A binder for the CI repressor faces a chemically mixed surface, where charged side chains and exposed backbone sit beside small nonpolar patches. Covering a nonpolar patch releases water and is generally favorable, but covering a polar group has a cost unless the binder supplies a new partner for it.

The target sequence is: MNEACERAKQQAGGPSALAKAIGGVTSQAVSQWQRVPANRVLDVERVSGVSRHELRPDIYGPVGQEAAE

The starting design, an 85-residue minibinder, is: QIDPYNPAFGRLLGTIRKARLAAMAGDAKRYRRYNNRAYRYIDRSKNLSHAELQVGIAMLVAIKAKYAKPSWAEYDPKAPADDDN

In silico complex, binder last:
């Protein structure tokens, strides 16, 4: 349901590739994520390129790089 | 903004301290219990600011990096909260 979570899996090359790149998590667990768990947000950002602000705005705030900031 | 008087943040810090002590002692069961509880607070927070949440995550990441074994610490947001009982 969380589009940023699903986009991150796709951009990393699928749940298996994401799990291998992060380490310490199975591809089955990654496949089942509906949103990126708090403990994996920064690793997922690093591997997938999807911003922490998109993955978990409730933790990191909204996409914070406003052009009008 | 960190509010040092925020009771929710105090509870988070206390839980993280318990996870740190368990990890230092090599107590995988207690480490997982308190690590999971702390991450559940972060995952489901309604009373913590973004700064407070990010400090909590940074502390938990540091504990895992220094003490935890790879097999210990997978937080599962769907797991039962049985260690809260």
């Amino acid at each position: 349901m969380n589009e940023a979570c699903e986009r991150a899996k796709q951009q990393a090359g699928g749940p298996s590739a994401l799990a291998k790149a992060i380490g310490g998590v199975t591809s089955q667990a990654v496949s089942q994520w509906q949103r990126v768990p708090a403990n994996r947000v920064l690793d997922v950002e690093r591997v997938s390129g999807v911003s922490r602000h998109e993955l978990r705005p409730d933790i990191y705030g909204p996409v914070g790089q406003e052009a009008a900031e | 903004q960190i509010d040092p008087y925020n009771p929710a943040f105090g509870r988070l810090l206390g839980t993280i301290r318990k996870a740190r002590l368990a990890a230092m002692a090599g107590d995988a069961k207690r480490y997982r219990r308190y690590n999971n509880r702390a991450y559940r607070y972060i995952d489901r927070s309604k009373n913590l600011s973004h700064a407070e949440l990010q400090v909590g995550i940074a502390m938990l990441v540091a504990i895992k990096a220094k003490y935890a074994k790879p097999s210990w610490a997978e937080y599962d947001p769907k797991a039962p909260a049985d260690d809260d009982n």

All structures and binding effects here are computed rather than measured. Each round edits the parent, meaning the best design so far, and edits always refer to the binder.

At the start, Tyr39, Ile42 and Asp43 on the binder's second helix gather around target Ala38. On its third helix, His50, Leu53, Gln54 and Ile57 surround target Ile59. A binder loop lays Tyr75 against target Asn39 and Pro77 against target Pro37.

The first round examines D43H together with H50E. Predicted binding is greatly diminished by the pair. In the parent, binder Asp43 forms a salt bridge with target Arg56 and a hydrogen bond to the backbone of target Ala38, while binder His50 rests on target Ile59 and Gly61. The variant cannot be placed on the target with confidence, so its contacts are unknown. Losing the acid beside an arginine is a plausible cause, but the two edits cannot be separated here.

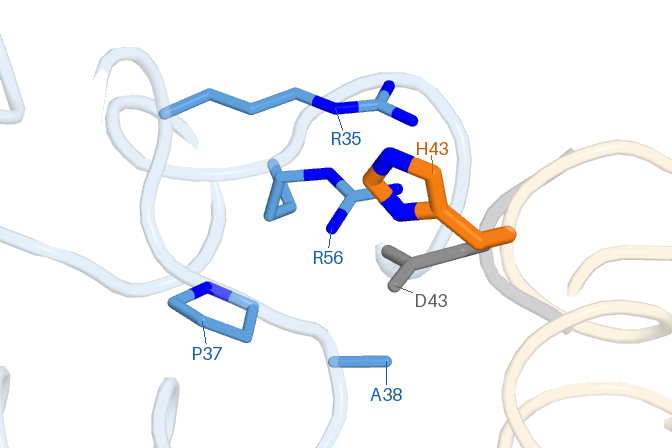
D43H, laid onto the parent's pose near target Arg35, Pro37, Ala38 and Arg56, with the old side chain gray, the new one orange and target residues blue. Dashes in these pictures mark polar contacts in a single prediction; the discussion ignores those that don't recur across predictions.

The H50P variant's predicted binding parallels the parent's. Proline on the third helix gives up histidine's packing against target Ile59 and Gly61 and only grazes Asp58 and Ile59. That packing therefore seems dispensable. Proline often disrupts helices, but is usually tolerated near their beginnings, which may apply here. The parent stays.

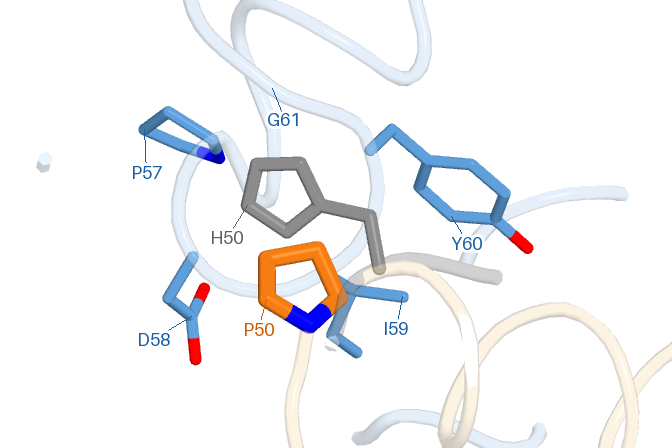
H50P beside the target stretch from Pro57 to Gly61.

With V61F on the binder, predicted affinity increases relative to the parent. Valine at this third-helix position makes no lasting contact with the target, whereas phenylalanine reaches target Asn39. The larger ring probably covers surface that valine is too short to meet. V61F is carried forward.

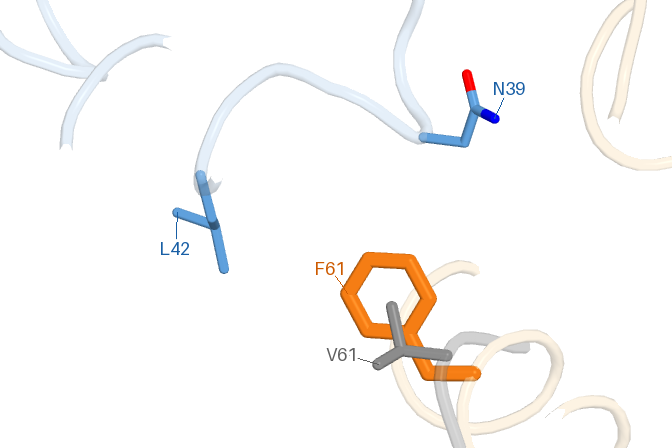
V61F with target Asn39 and Leu42.

The complex with the binder bearing Y39Q is predicted to be looser than with the parent. Binder Tyr39 lies across target Ala38 and Asn39, but glutamine keeps only Asn39. Binder Asp43 also loses its packing on target Ala38, as does binder Ile57 on target Ile59. A new hydrogen bond from binder Ser45 to target Asp58 apparently does not compensate. A flexible amide seems a poor substitute for a broad ring, and the edit is dropped.

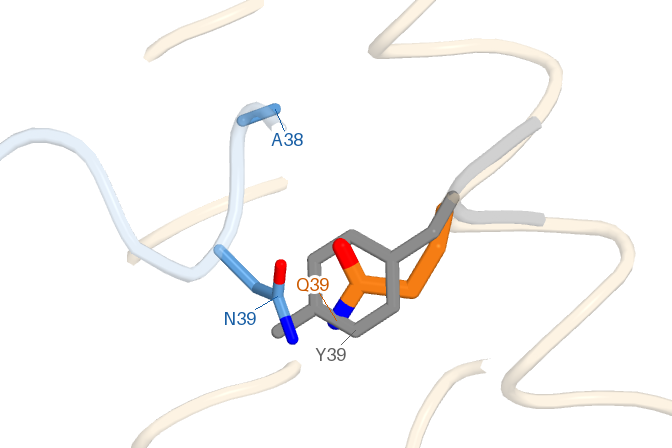
Y39Q with target Ala38 and Asn39.

Per the model, L53K probably leaves recognition of the target intact. Like leucine, lysine on the third helix lies against target Ile59, and it adds a salt bridge to target Asp58 and a hydrogen bond to that residue's backbone. Binder His50 also gains contact with Asp58. The cost of stripping water from charged groups may offset these additions. The parent is unchanged.

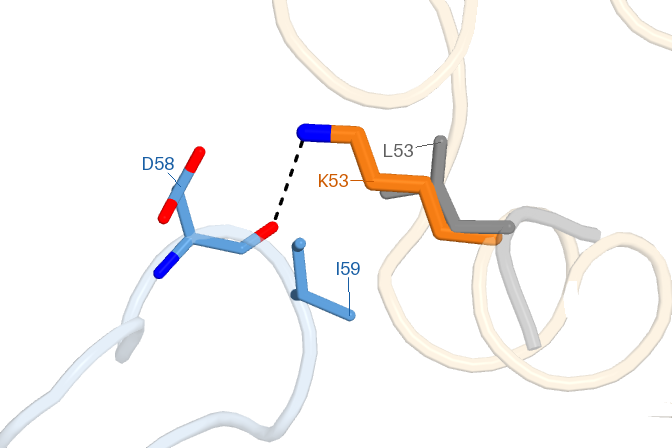
L53K with target Asp58 and Ile59.

As for the variant combining L53K and A73G, it is expected to bind about the same as the parent. Binder Lys53 again engages target Asp58 and Ile59. Binder position 73, in a loop, has no stable contact as either alanine or glycine, which fits a repeat of the previous result. Neither edit is kept from this round.

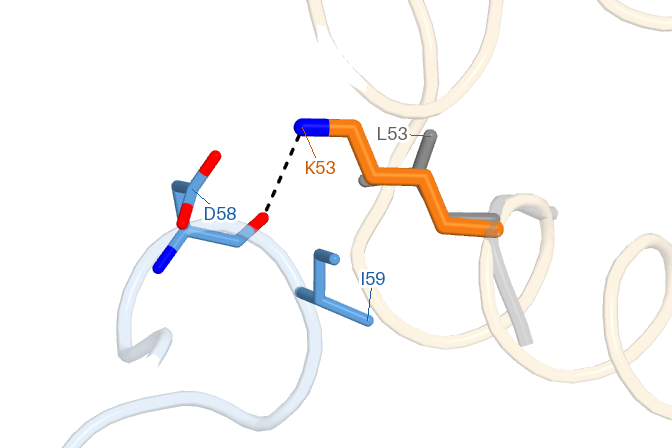
L53K in the variant that also carries A73G, with target Asp58 and Ile59.

Here K78H is examined. Computed binding is unaffected by it. Lysine in this binder loop only brushes target Gln32, and histidine brushes Gln32 and Trp33. Trading one glancing contact for another seems to matter little, and the parent stays.

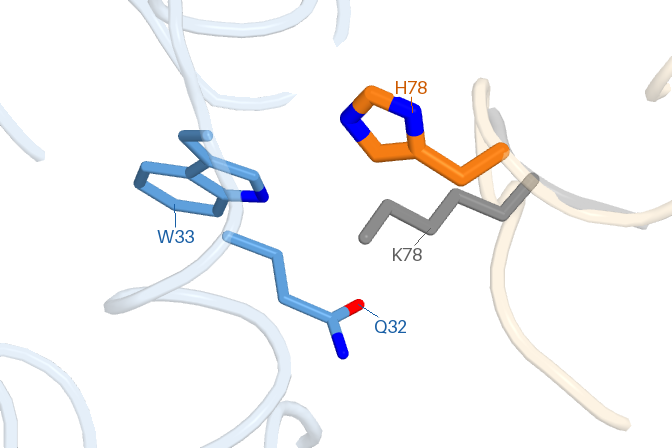
K78H near target Gln32 and Trp33.

The A62E variant's modelled binding is on a par with the parent's. Although it follows binder Phe61 on the third helix, position 62 does not engage the target with either side chain. Consecutive helical residues point about a hundred degrees apart, so neighbors can have very different roles. The edit is not kept.

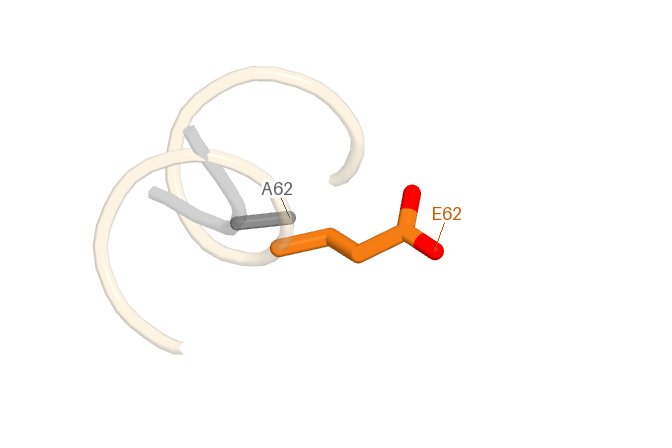
A62E, with no target residue close enough to be drawn.

With I57M on the binder, predicted affinity decreases relative to the parent. Isoleucine on the third helix sits against target Ile59, and methionine keeps that contact while also reaching target Ala38. The contacts do not explain the loss, though methionine's more flexible chain may cost more to hold still. The binder retains Ile57.

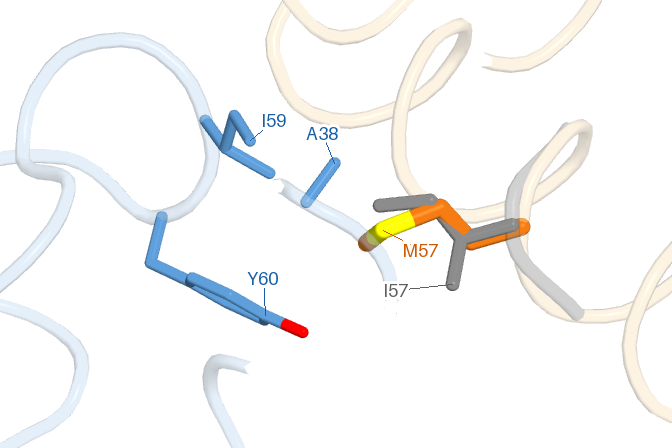
I57M with target Ala38, Ile59 and Tyr60.

The modelled complex with the binder bearing D43E is likely no tighter or looser than with the parent. Glutamate preserves the salt bridge to target Arg56, along with the packing and hydrogen bond at target Ala38. It adds a salt bridge to target Arg35, while its own backbone loses a hydrogen bond to Arg56. Either acid seems able to serve this positively charged spot. The binder keeps Asp43.

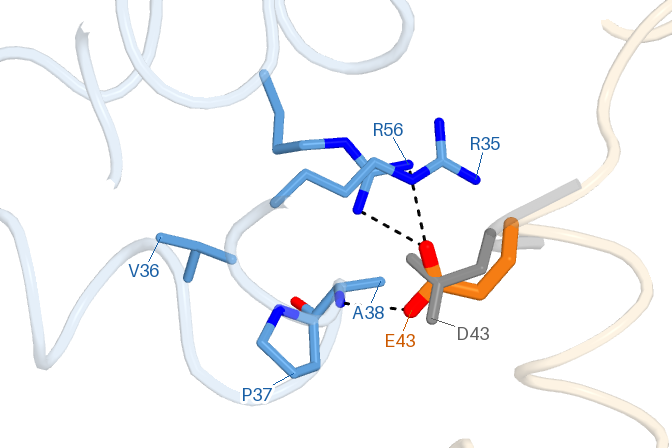
D43E with target Arg35, Val36, Pro37, Ala38 and Arg56.

According to the model, K78Y probably makes no difference to recognition. Tyrosine settles against target Gln32 and Trp33, where lysine only skims Gln32. Fuller contact from this binder loop earns no predicted benefit, so touching more of the target is not enough by itself. The edit is set aside.

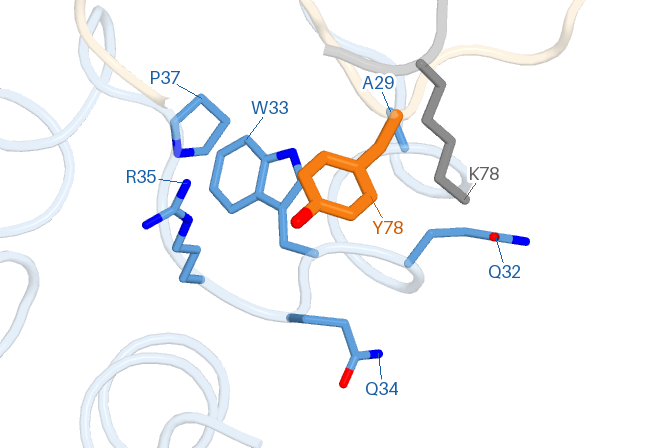
K78Y with nearby target residues, including Gln32, Trp33 and Arg35.

Take next the variant with Y39W and N47K: it is predicted to bind better than the parent. Binder Trp39 covers target Ala38 and Asn39, as tyrosine does, but with a larger ring system. Binder loop position 47 makes no persistent contact before or after, and binder Ile57 loses its contact with target Ile59. Tryptophan is the likelier contributor, though this round does not isolate it. Both edits join V61F in the new parent.

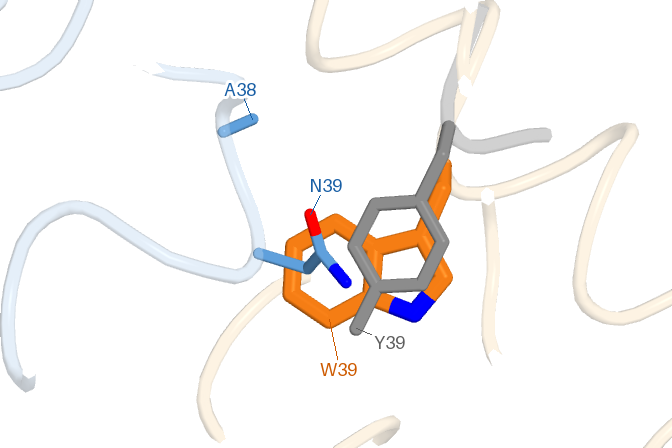
Y39W with target Ala38 and Asn39.

Here H50P is examined on the new parent. Predicted binding is unaffected by it. In this parent, binder His50 hydrogen-bonds to the backbone of target Pro57 and Asp58, besides leaning on Ile59 and Gly61. Proline makes only faint contact along target Asp58 to Gly61. Even those hydrogen bonds appear to bring little net benefit, perhaps because water can replace them. The parent stays.

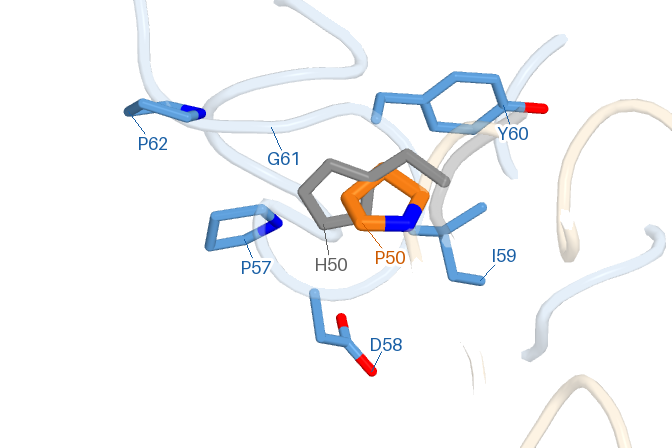
H50P beside the target stretch from Pro57 to Pro62.

The W39L variant underperforms the parent in predicted binding. Leucine meets target Asn39 but loses target Ala38, just as glutamine does at this position. Binder Ile57 regains target Ile59 without making up the difference. Since leucine is nonpolar, hydrophobicity alone seems insufficient, and the breadth of an aromatic ring probably matters. The binder keeps Trp39.

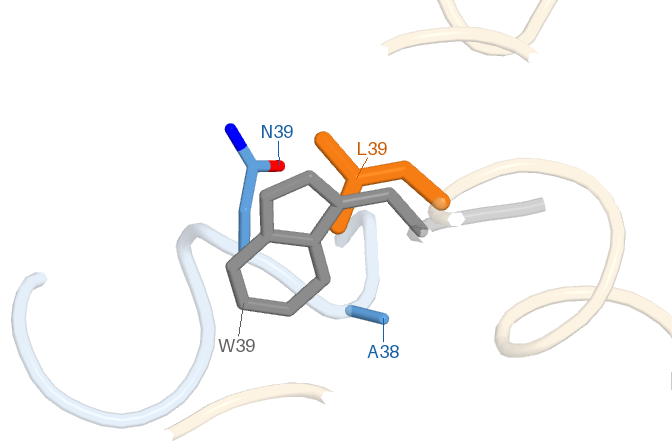
W39L with target Ala38 and Asn39.

With W39N and R44T on the binder, computed affinity falls relative to the parent. The new asparagine loses target Ala38 and scarcely reaches target Asn39, while binder position 44, on the same helix, only grazes target Arg35 either way. Elsewhere, binder Ile57 and Glu74 gain contact with target Ile59 and Gly24 respectively, and binder Lys64 comes near the like charge of target Arg40. Loss of the ring fits the earlier rounds, but R44T may contribute. Both edits are dropped.

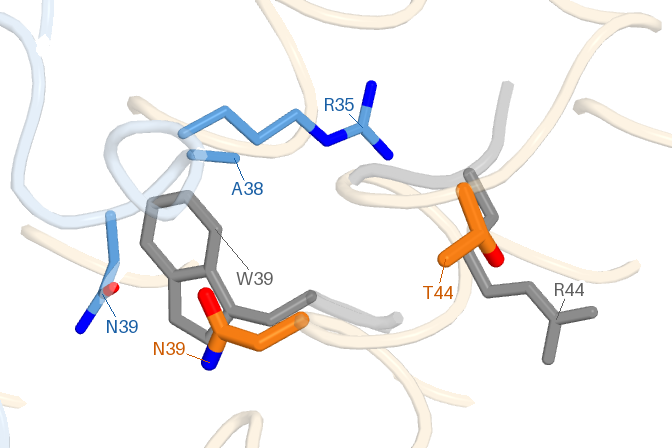
W39N and R44T with target Arg35, Ala38 and Asn39.

The complex with the binder bearing D43A and E74D is expected to be looser than with the parent. Alanine gives up the salt bridges that binder Asp43 makes here with target Arg35 and Arg56, and its hold on target Ala38. Only a hydrogen bond from its own backbone to Arg56 remains. Binder Gln54 also loses its bond to the backbone of target Ile59, while binder Ile57 picks up target Tyr60. Binder loop position 74 pairs with target Arg40 as either acid, so D43A is the more probable cause, though it is not tested alone. Neither edit is kept.

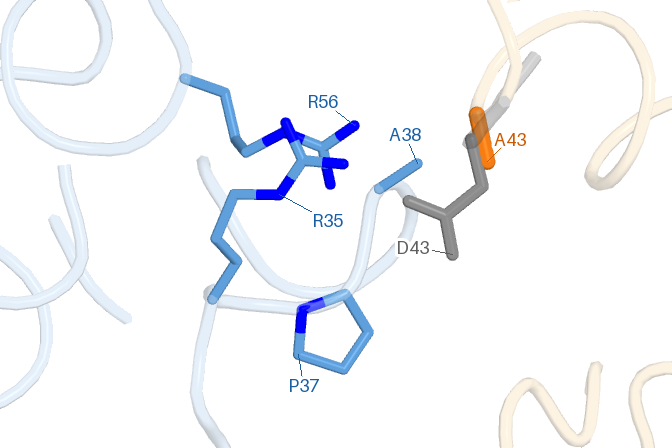
D43A with target Arg35, Pro37, Ala38 and Arg56.

Per the model, combining W39Y with H50P probably impairs recognition of the target. Tyrosine still spans target Ala38 and Asn39, and proline again exchanges histidine's bonds and packing for light contact. Binder Ile57 and Glu74 gain contact with target Ile59 and Gly24 respectively. Because H50P alone is neutral on this parent, the comparison suggests that tryptophan is preferable to tyrosine, although the two edits could interact. The parent stays.

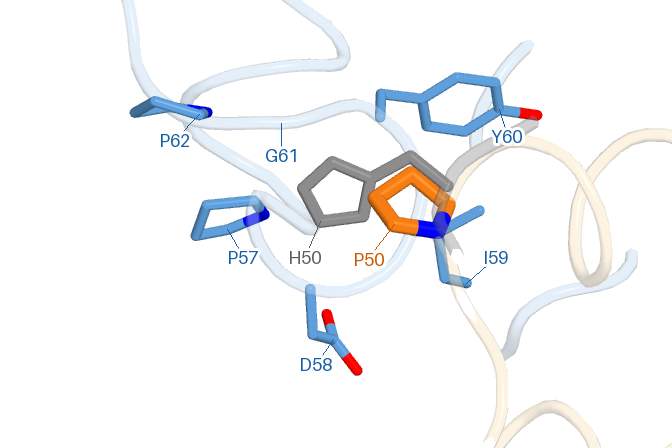
H50P in the variant that also carries W39Y, beside target Pro57 to Pro62.

As for L53K on the current parent, it is predicted to bind the target better. Lysine keeps leucine's contact with target Ile59 and adds a salt bridge to target Asp58 and a hydrogen bond to its backbone, while binder His50 gains packing on Asp58. A hydrocarbon stem with a charged tip suits adjacent nonpolar and acidic residues. Yet the same contacts bring no gain on the earlier parent, so they do not explain why the outcome differs here. L53K is carried forward.

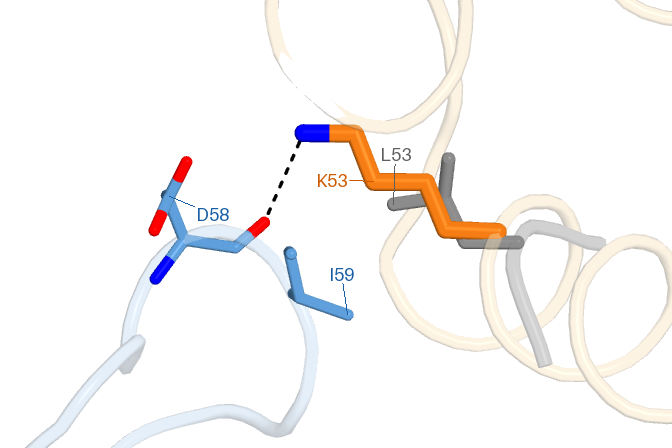
L53K on the Trp39 parent, with target Asp58 and Ile59.

The best design overall carries Y39W, N47K, L53K and V61F. Its predicted binding is far better than the starting design's, and its interface is modelled with confidence.

Its sequence is: QIDPYNPAFGRLLGTIRKARLAAMAGDAKRYRRYNNRAWRYIDRSKKLSHAEKQVGIAMLFAIKAKYAKPSWAEYDPKAPADDDN

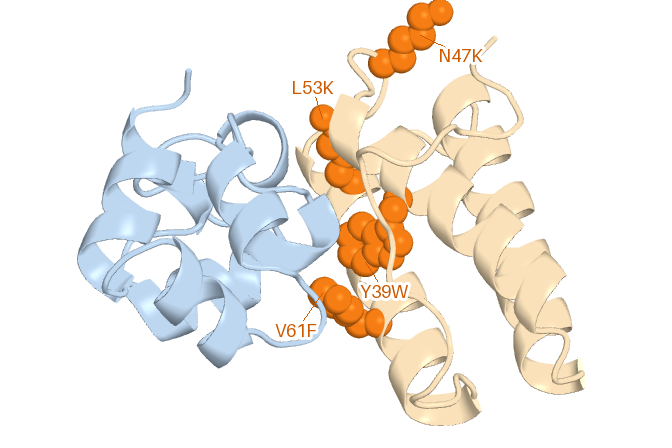
The whole final complex, with the target pale blue, the binder pale orange and the side chains that differ from the start as orange spheres.

On the binder's second helix, the predictions favor a broad aromatic side chain at position 39, apparently tryptophan over tyrosine, spanning target Ala38 and Asn39. They also favor an acid at binder position 43, either aspartate or glutamate, to meet target Arg56 and the backbone of Ala38.

On the third helix, they favor Lys53 against target Asp58 and Ile59, at least once the binder has Trp39 and Lys47. They prefer isoleucine to methionine at binder position 57 and phenylalanine to valine at 61, although neither position is among the final model's steady contacts. Binder Gln54, Tyr75 and Pro77 sit in the interface but are never varied, so their preferences remain open. The substitutions tried singly at binder positions 50, 62 and 78 make little difference. What the predictions chiefly advise against is a smaller, nonaromatic residue at binder position 39 and, on the evidence of paired edits, removing the negative charge at 43.